Interviewer: The target is single-stranded DNA-binding protein from Bacteroidota.

Its sequence is: MINKVILLGRLGKDPQVKQLDNGRVVCNVTLATNDYYTDKDGNRKESTEWHNLEIWDNQARTAERFLKKGSIIYVEGKIRTDKYVDPEGQERQIKKIRVLNMQMMGAMARPEGENQRSYSPTSNQPVFENRSENADDNQNDDNVDDDLPF

The starting minibinder is: SRPLTEEEIEEKIDYIKILTALIPNNARAIALLLRRLRRAIRRGESRERVRYIIEMIMVYAGNIENNTRKIRETLEELAQ

This is the structural model for those sequences.
Amino acid sequence: MINKVILLGRLGKDPQVKQLDNGRVVCNVTLATNDYYTDKDGNRKESTEWHNLEIWDNQARTAERFLKKGSIIYVEGKIRTDKYVDPEGQERQIKKIRVLNMQMMGAMARPEGENQRSYSPTSNQPVFENRSENADDNQNDDNVDDDLPF
Amino acid sequence: SRPLTEEEIEEKIDYIKILTALIPNNARAIALLLRRLRRAIRRGESRERVRYIIEMIMVYAGNIENNTRKIRETLEELAQ
């Protein structure tokens, strides 16, 4: 039997880790994935799906250190359903993705070779761009202006 | 063990394609960060800043290592 999910999307909030009593570290964040399609009238439409990520230990620490709201990540994981009882006594379920492998996506490759939309940080950094209006210092490879905010 | 179905073979090939497609993005991130690292060293930026850049490069390098390992493992499954 197989339970595997692969996602590429943007974080919905800054990752924050929680240290548990057993010494493990967990990070719960949301991930948005977008699907673009053209409807029958020729109009471009966007559909957004939200996913609940559960990231553990070293990957949780990496996420907290290097990622922020809006960061793009690649995820491999498993779908889990957690059950709990709310304060009113009702049994509730929440679907989570237990993250098995996470990869930060720095500057997205630009297959068209042109400037794709700059990833605008509404929160912190780092932010990579394939092409930057700031990259005009014109030194050889030593002084190319990066989009990383330091 | 039993032969893989056509669906299983196609899923493994698609997975390899996904992993392969991630490598150029990680490599580009490393190249950009290496330029930033050289600049930080030449400017005499703090040890903490230099270490932060290095650790970021190490994350992207680890991604490539994991991607290529999984490609190899999946190819071995196809070869059986």

Designer: Every structure and binding outcome here is computed rather than measured.

Interviewer: Binder Asn25 rests on target Met105, Arg49 grazes target Pro149, and Ile53 has no steady partner. Is the Asn25Met/Arg49Tyr/Ile53Val variant predicted to be the better binder?

Designer: No, predicted comparable, so the start remains the running best. In a shifted pose, Met25 still meets target Met105 and Tyr49 finds target Pro111, apparently for no net gain.

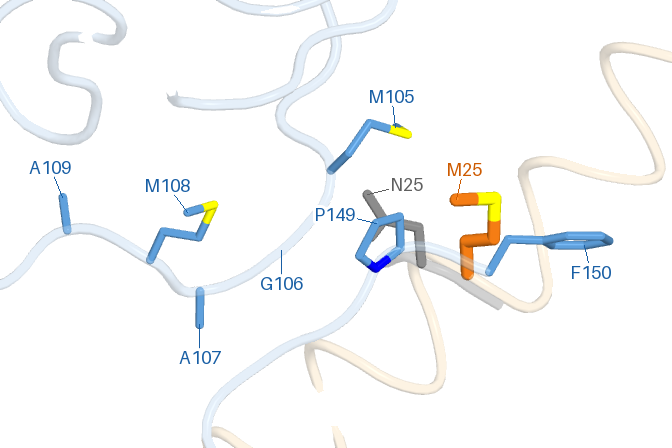
Asn25Met, old side chain gray and new orange, with target residues including Met105 and Phe150 in blue. The close-ups each come from a single predicted structure, whose polar contacts are dashed; a bond that most other predictions lack is treated as absent in the text.

Interviewer: Binder Leu22 sits against target Tyr74 and Met105, and Arg39 pairs with target Asp146. After Leu22Glu/Arg39Ser, does it bind more or less avidly?

Designer: Far less avidly, the prediction suggests, and no reliable pose emerges. Putting a charge against a hydrophobic patch and removing a salt bridge could both contribute.

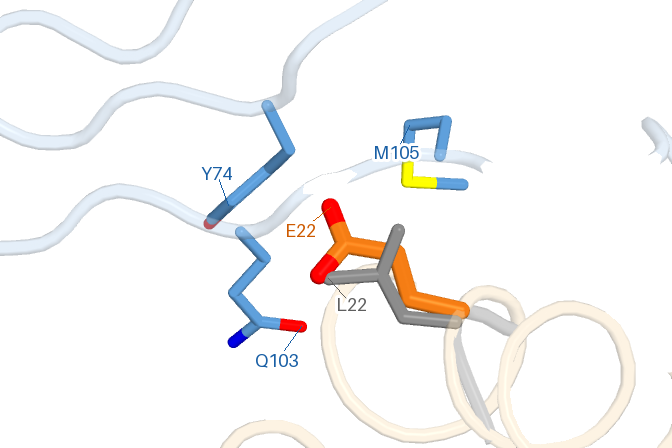
Leu22Glu overlaid on the earlier pose, with target Tyr74, Gln103 and Met105.

Interviewer: Binder Leu19 brushes target Tyr74 and Glu76, Arg38 grazes target Asp141, and Asn67 hydrogen-bonds to target Gln103. Would you expect Leu19Phe/Arg38Lys/Asn67Lys to help engagement?

Designer: No, it should hinder engagement severely. The binder cannot be placed with confidence, so crowding or a lost hydrogen bond are only guesses.

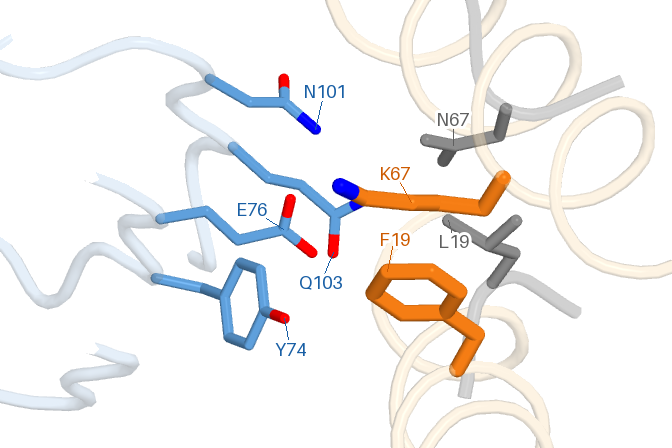
Asn67Lys and Leu19Phe with target Tyr74, Glu76 and Gln103.

Interviewer: Binder Arg39 and Glu55 form salt bridges with target Asp146 and Arg65, respectively. Is Arg39Gly/Glu55Arg a poorer binder than the running best?

Designer: Yes, predicted much poorer. The pose moves and Gly39 has no partner. Arg55 reaches target Phe66 but lies near target Arg65, probably turning attraction into repulsion.

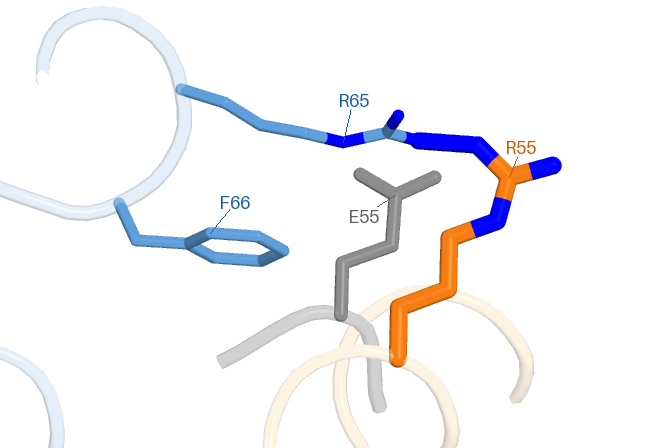
Glu55Arg with target Arg65 and Phe66.

Interviewer: Binder Leu32 and Arg38 only skim target Ala107 and Asp141, respectively. Is Leu32Phe/Arg38Ser an upgrade?

Designer: No, a predicted sideways move. Phe32 meets target Pro149, Ser38 sits free, and binder Tyr60 slips off target Gly106. Gains and losses may cancel.

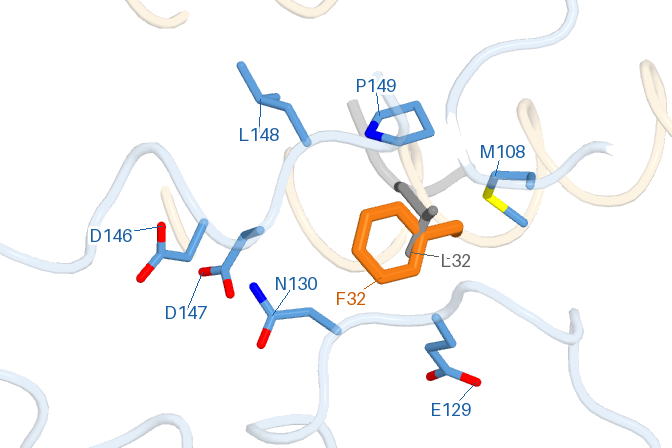
Leu32Phe with target Met108, Leu148 and Pro149.

Interviewer: Binder Arg35 lies against target Asp141 and Val144, and Tyr52 against target Phe66. Is Arg35Asn/Tyr52Ile predicted to bind better?

Designer: No, predicted worse. Asn35 disengages, and Ile52 only grazes target Arg65 and Phe66. The lost packing may outweigh a new hydrogen bond from binder Tyr15 to target Lys4.

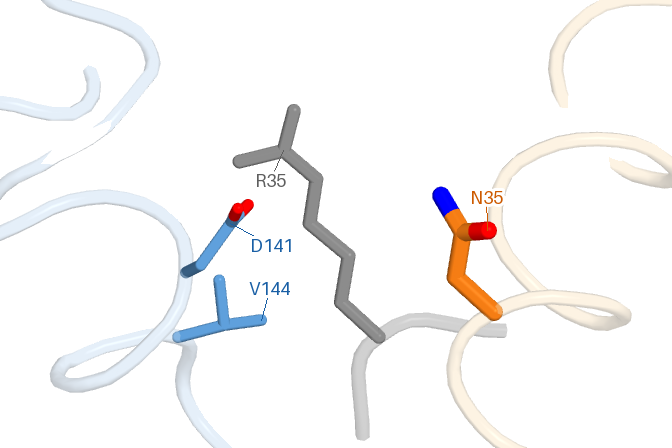
Arg35Asn with target Asp141 and Val144.

Interviewer: Binder Tyr15 nestles against target Lys4, Ile6 and Glu76, hydrogen-bonding to the last, while Leu32 and Arg38 make marginal contact. After Tyr15Glu/Leu32His/Arg38Lys, is binding more or less avid?

Designer: Less avid, as modelled. Glu15 forms a salt bridge with target Lys4 but faces the like charge of target Glu76, and the other two lack steady contacts. Repulsion and the missing ring are plausible costs.

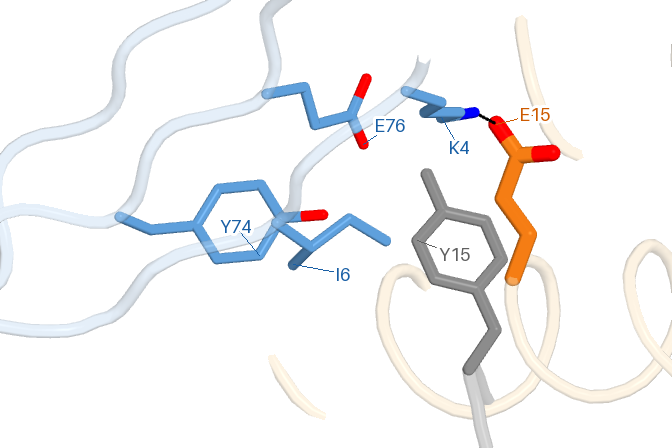
Tyr15Glu with target Lys4, Ile6 and Glu76.

Interviewer: Binder Leu32 skims target Ala107, and Arg35 leans on target Asp141 and Val144. Would you expect Leu32Phe/Arg35Lys to help?

Designer: No, predicted engagement seems unaffected. Neither new residue holds a steady contact, so the packing of binder Arg35 looks dispensable. That casts suspicion on the earlier Tyr52Ile without isolating it.

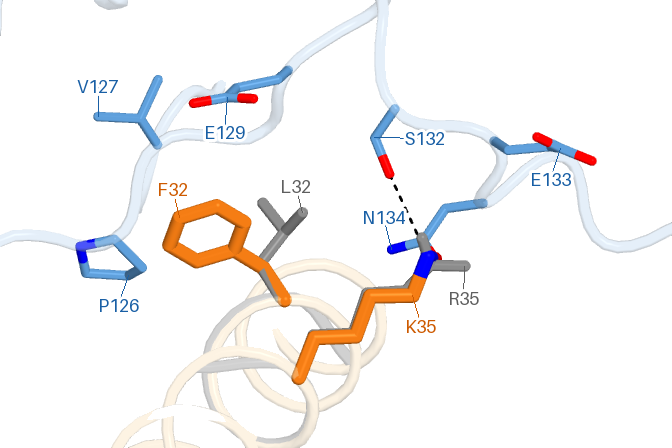
Arg35Lys and Leu32Phe, the old binder overlaid on the new pose, with target Pro126, Glu129 and Glu133.

Interviewer: Binder Val59, on the second helix, sits among target Thr62, Phe66 and Met104, while Leu32 is peripheral. Is Leu32Glu/Val59Tyr a poorer binder?

Designer: Yes, predicted far poorer. Tyr59 hydrogen-bonds to the backbone of target Met102 and Met104 but leaves Phe66, and Glu32 grazes target Met108. The ring may be too bulky for this hydrophobic site, despite its new bonds.

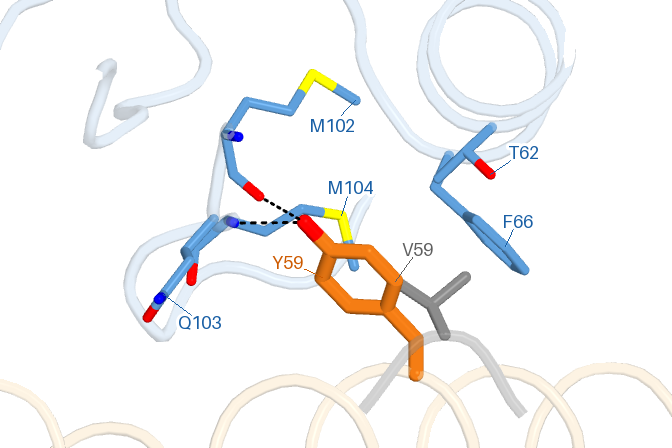
Val59Tyr with target Thr62, Phe66, Met102 and Met104.

Interviewer: Binder Leu22 covers target Tyr74 and Met105, and Ala29 has no steady partner. Is Leu22Ala/Ala29Met an upgrade?

Designer: No, a large predicted downgrade. Met29 reaches target Gly106 in an altered pose, but Ala22 loses both contacts, probably being too short to cover the patch.

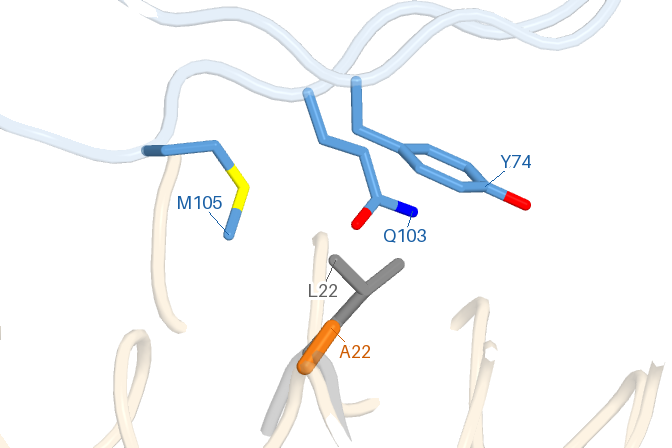
Leu22Ala with target Tyr74, Gln103 and Met105.

Interviewer: Binder Asn25 touches target Met105, and Asn67 hydrogen-bonds to target Gln103. Binder Tyr60 contacts target Met104 and Gly106, hydrogen-bonding to the latter's backbone. Is Asn25Phe/Tyr60Phe/Asn67Asp predicted to bind better?

Designer: Yes, predicted better, and it becomes the running best. Phe25 keeps target Met105, Phe60 keeps target Met104, and both gain target Phe150 as the pose shifts. Asp67 retains the hydrogen bond, while binder Leu32 and Arg49 gain target Pro149 and Pro111, respectively. A hydrophobic cluster holding the target's tail may explain it, though no mutation earns sole credit.

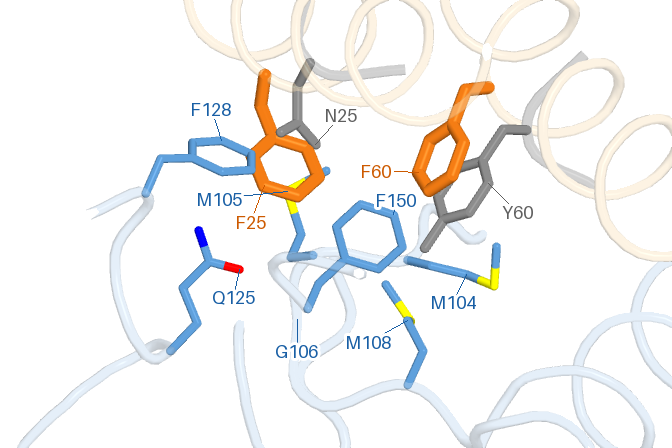
Asn25Phe and Tyr60Phe with target Met104, Met105 and Phe150.

Interviewer: On that new background, binder Leu19 brushes target Tyr74 and Glu76, and Lys70 also brushes that glutamate. After Leu19Asn/Lys70His, is binding more or less avid?

Designer: Less avid, by prediction. Both still graze target Glu76, and His70 also skims target Asn101. These faint contacts don't explain the decline.

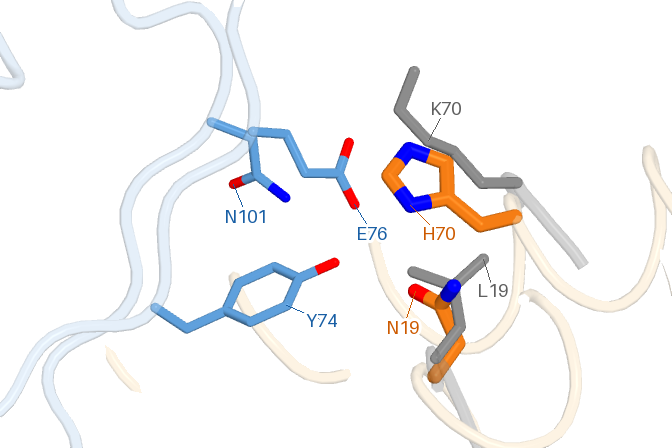
Lys70His and Leu19Asn with target Tyr74, Glu76 and Asn101.

Interviewer: Binder Asn26 hydrogen-bonds to target Gln103, and Asn66 lightly touches target Asn101 and Gln103. Would you expect Asn26Pro/Asn66Ala to help?

Designer: No, it should greatly hinder engagement, and no dependable pose is predicted. Proline cannot make that side-chain bond and may also distort the first helix.

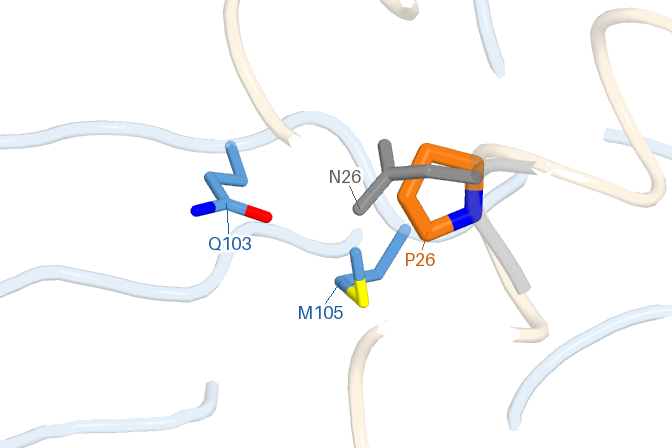
Asn26Pro overlaid on the earlier pose, with target Gln103 and Met105.

Interviewer: Binder Pro24 and Arg28, in the first helix, have no lasting target contact. Is Pro24Glu/Arg28Gly a poorer binder than the running best?

Designer: No, it is predicted better, and both mutations carry forward. Neither new residue holds the target. Binder Tyr52 gains target Leu148, while Tyr15 loses a hydrogen bond to target Lys4. Removing a proline may regularize the helix, but the contacts give no clear explanation.

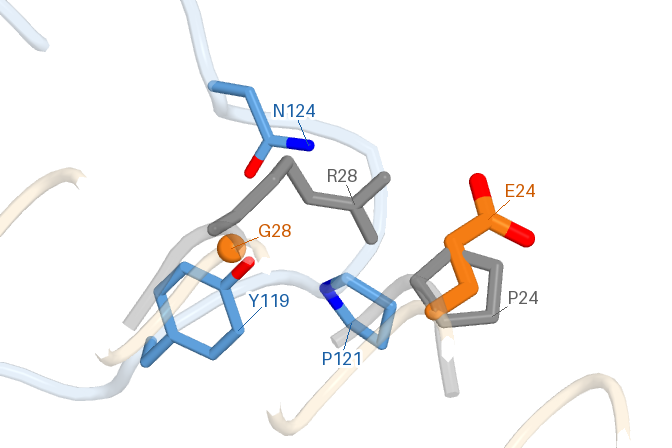
Arg28Gly and Pro24Glu, the old binder overlaid on the new pose, with target Tyr119, Pro121 and Asn124.

Interviewer: Binder Tyr15 still engages target Lys4, Ile6 and Glu76, and Ala29 now meets target Phe150. Is Tyr15Asn/Ala29Ser an upgrade?

Designer: No, a steep predicted downgrade. Asn15 merely grazes target Lys4, Ser29 skims target Ala107, and binder Arg49 and Tyr52 leave target Pro111. Small polar residues probably cannot supply the nonpolar surface these sites use.

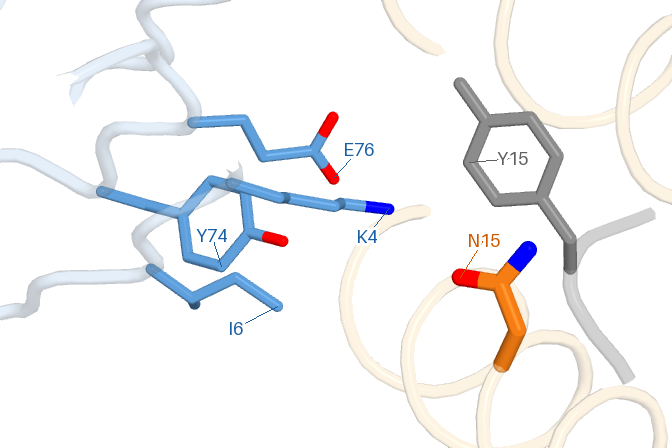
Tyr15Asn with target Lys4, Ile6 and Glu76.

Interviewer: Binder Leu22 rests on target Tyr74 and Met105, and Leu33 on target Pro149 and Phe150. Is Leu22Phe/Leu33Ile predicted to bind better?

Designer: No, predicted far worse. Phe22 keeps both partners, but Ile33 loses target Phe150, and binder Tyr15 loses its packing against target Lys4, Ile6 and Glu76. The larger ring may lever the helix out of place.

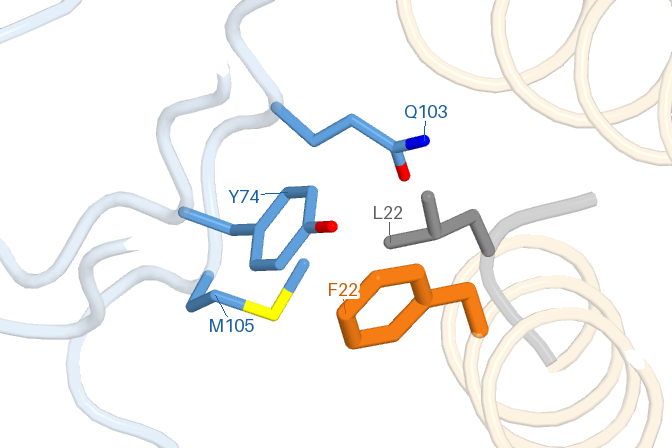
Leu22Phe with target Tyr74, Gln103 and Met105.

Interviewer: Binder Leu22 has those same partners, and Glu24 has none. After Leu22Ala/Glu24Ser, is binding more or less avid?

Designer: Much less avid in the prediction, with no trustworthy pose. Both variants carrying Ala22 fare badly, which points toward the lost leucine packing.

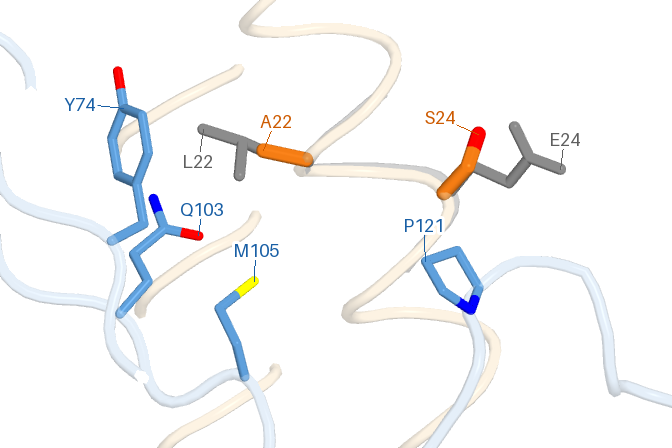
Leu22Ala and Glu24Ser overlaid on the earlier pose, with target Tyr74, Met105 and Pro121.

Interviewer: Binder Phe25 lies on target Met105, and Gly28 sits free. Would you expect Phe25Leu/Gly28Glu to help?

Designer: No, it is expected to hinder engagement. Leu25 hardly reaches target Met105, and contacts with target Pro111 disappear. Binder Glu28 and Arg39 gain salt bridges to target Arg117 and Asp146, respectively, which apparently don't repay the lost packing.

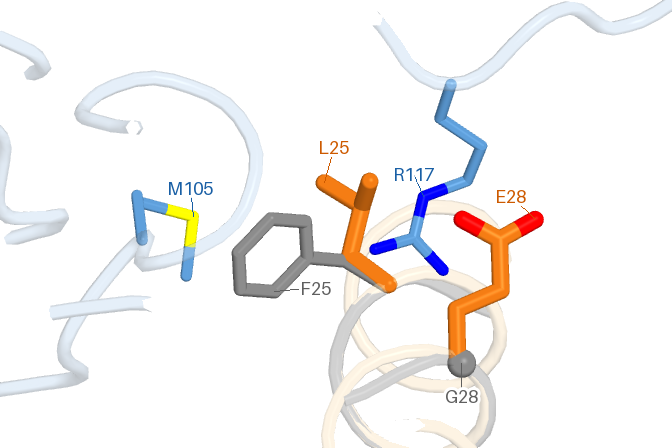
Phe25Leu and Gly28Glu, the old binder overlaid on the new pose, with target Met105 and Arg117.

Interviewer: Binder Leu22 and Phe25 share target Met105, Leu22 also meets target Tyr74, and Met56 rests on target Phe66. Is Leu22Phe/Phe25Ile/Met56Ile a poorer binder?

Designer: Yes, predicted far poorer, without a credible pose. All three remain hydrophobic, so side-chain shape probably matters too.

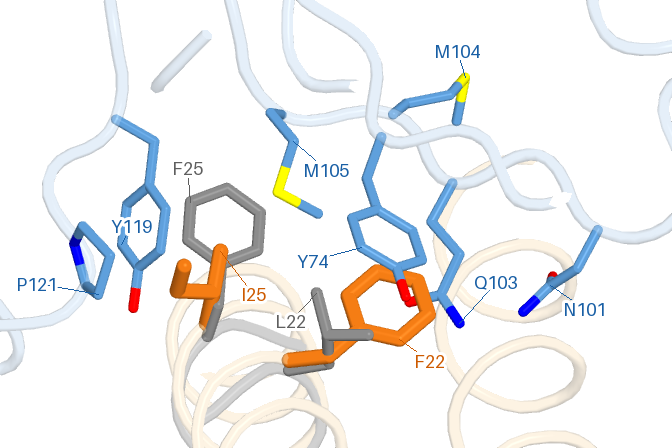
Phe25Ile and Leu22Phe overlaid on the earlier pose, with target Tyr74, Gln103 and Met105.

Interviewer: Which design is best overall?

Designer: The one combining Asn25Phe/Tyr60Phe/Asn67Asp with Pro24Glu/Arg28Gly. It is predicted to bind far better than the start, with a confidently modelled interface.

Its sequence is: SRPLTEEEIEEKIDYIKILTALIEFNAGAIALLLRRLRRAIRRGESRERVRYIIEMIMVFAGNIENDTRKIRETLEELAQ

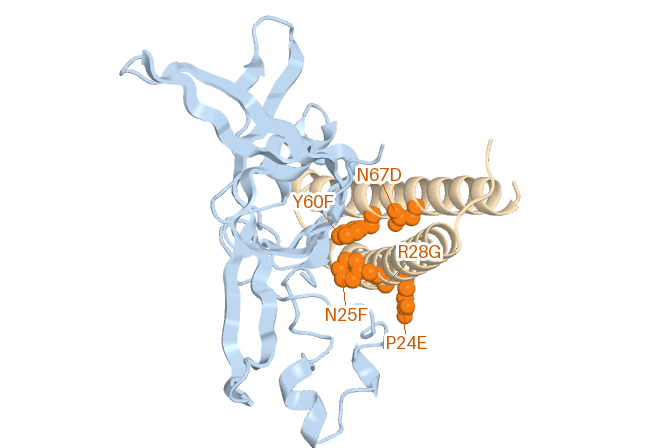
The final complex, target pale blue and binder pale orange, with side chains that differ from the start as orange spheres.

Interviewer: What does this target want from a binder?

Designer: The predictions favor closely fitted hydrophobic packing edged by polar contacts, though mutations always come in groups here, so individual roles are inferred. On the binder's first helix, they favor aromatic Tyr15 against target Lys4, Ile6 and Glu76, medium-sized Leu22 against target Tyr74 and Met105, and a ring at position 25 over that same methionine.

On the second helix, they favor Tyr52, Met56 and compact Val59 around target Phe66, Phe60 against target Met104, and acidic Glu55 opposite target Arg65. Binder Asn26 and Asp67 supply hydrogen bonds to target Gln103. The target's tail, Leu148 to Phe150, settles against nonpolar binder surface including Ala29, Leu32, Leu33 and Phe60, while binder Arg39 and Arg43 pair with the aspartates just before it.

The predictions argue against shrinking, enlarging or charging binder position 22, giving up the rings at 15, 25 or 52, adding bulk at 59, reversing the charge at 55, or putting proline at 26. They also disfavor trading established packing for extra salt bridges or hydrogen bonds.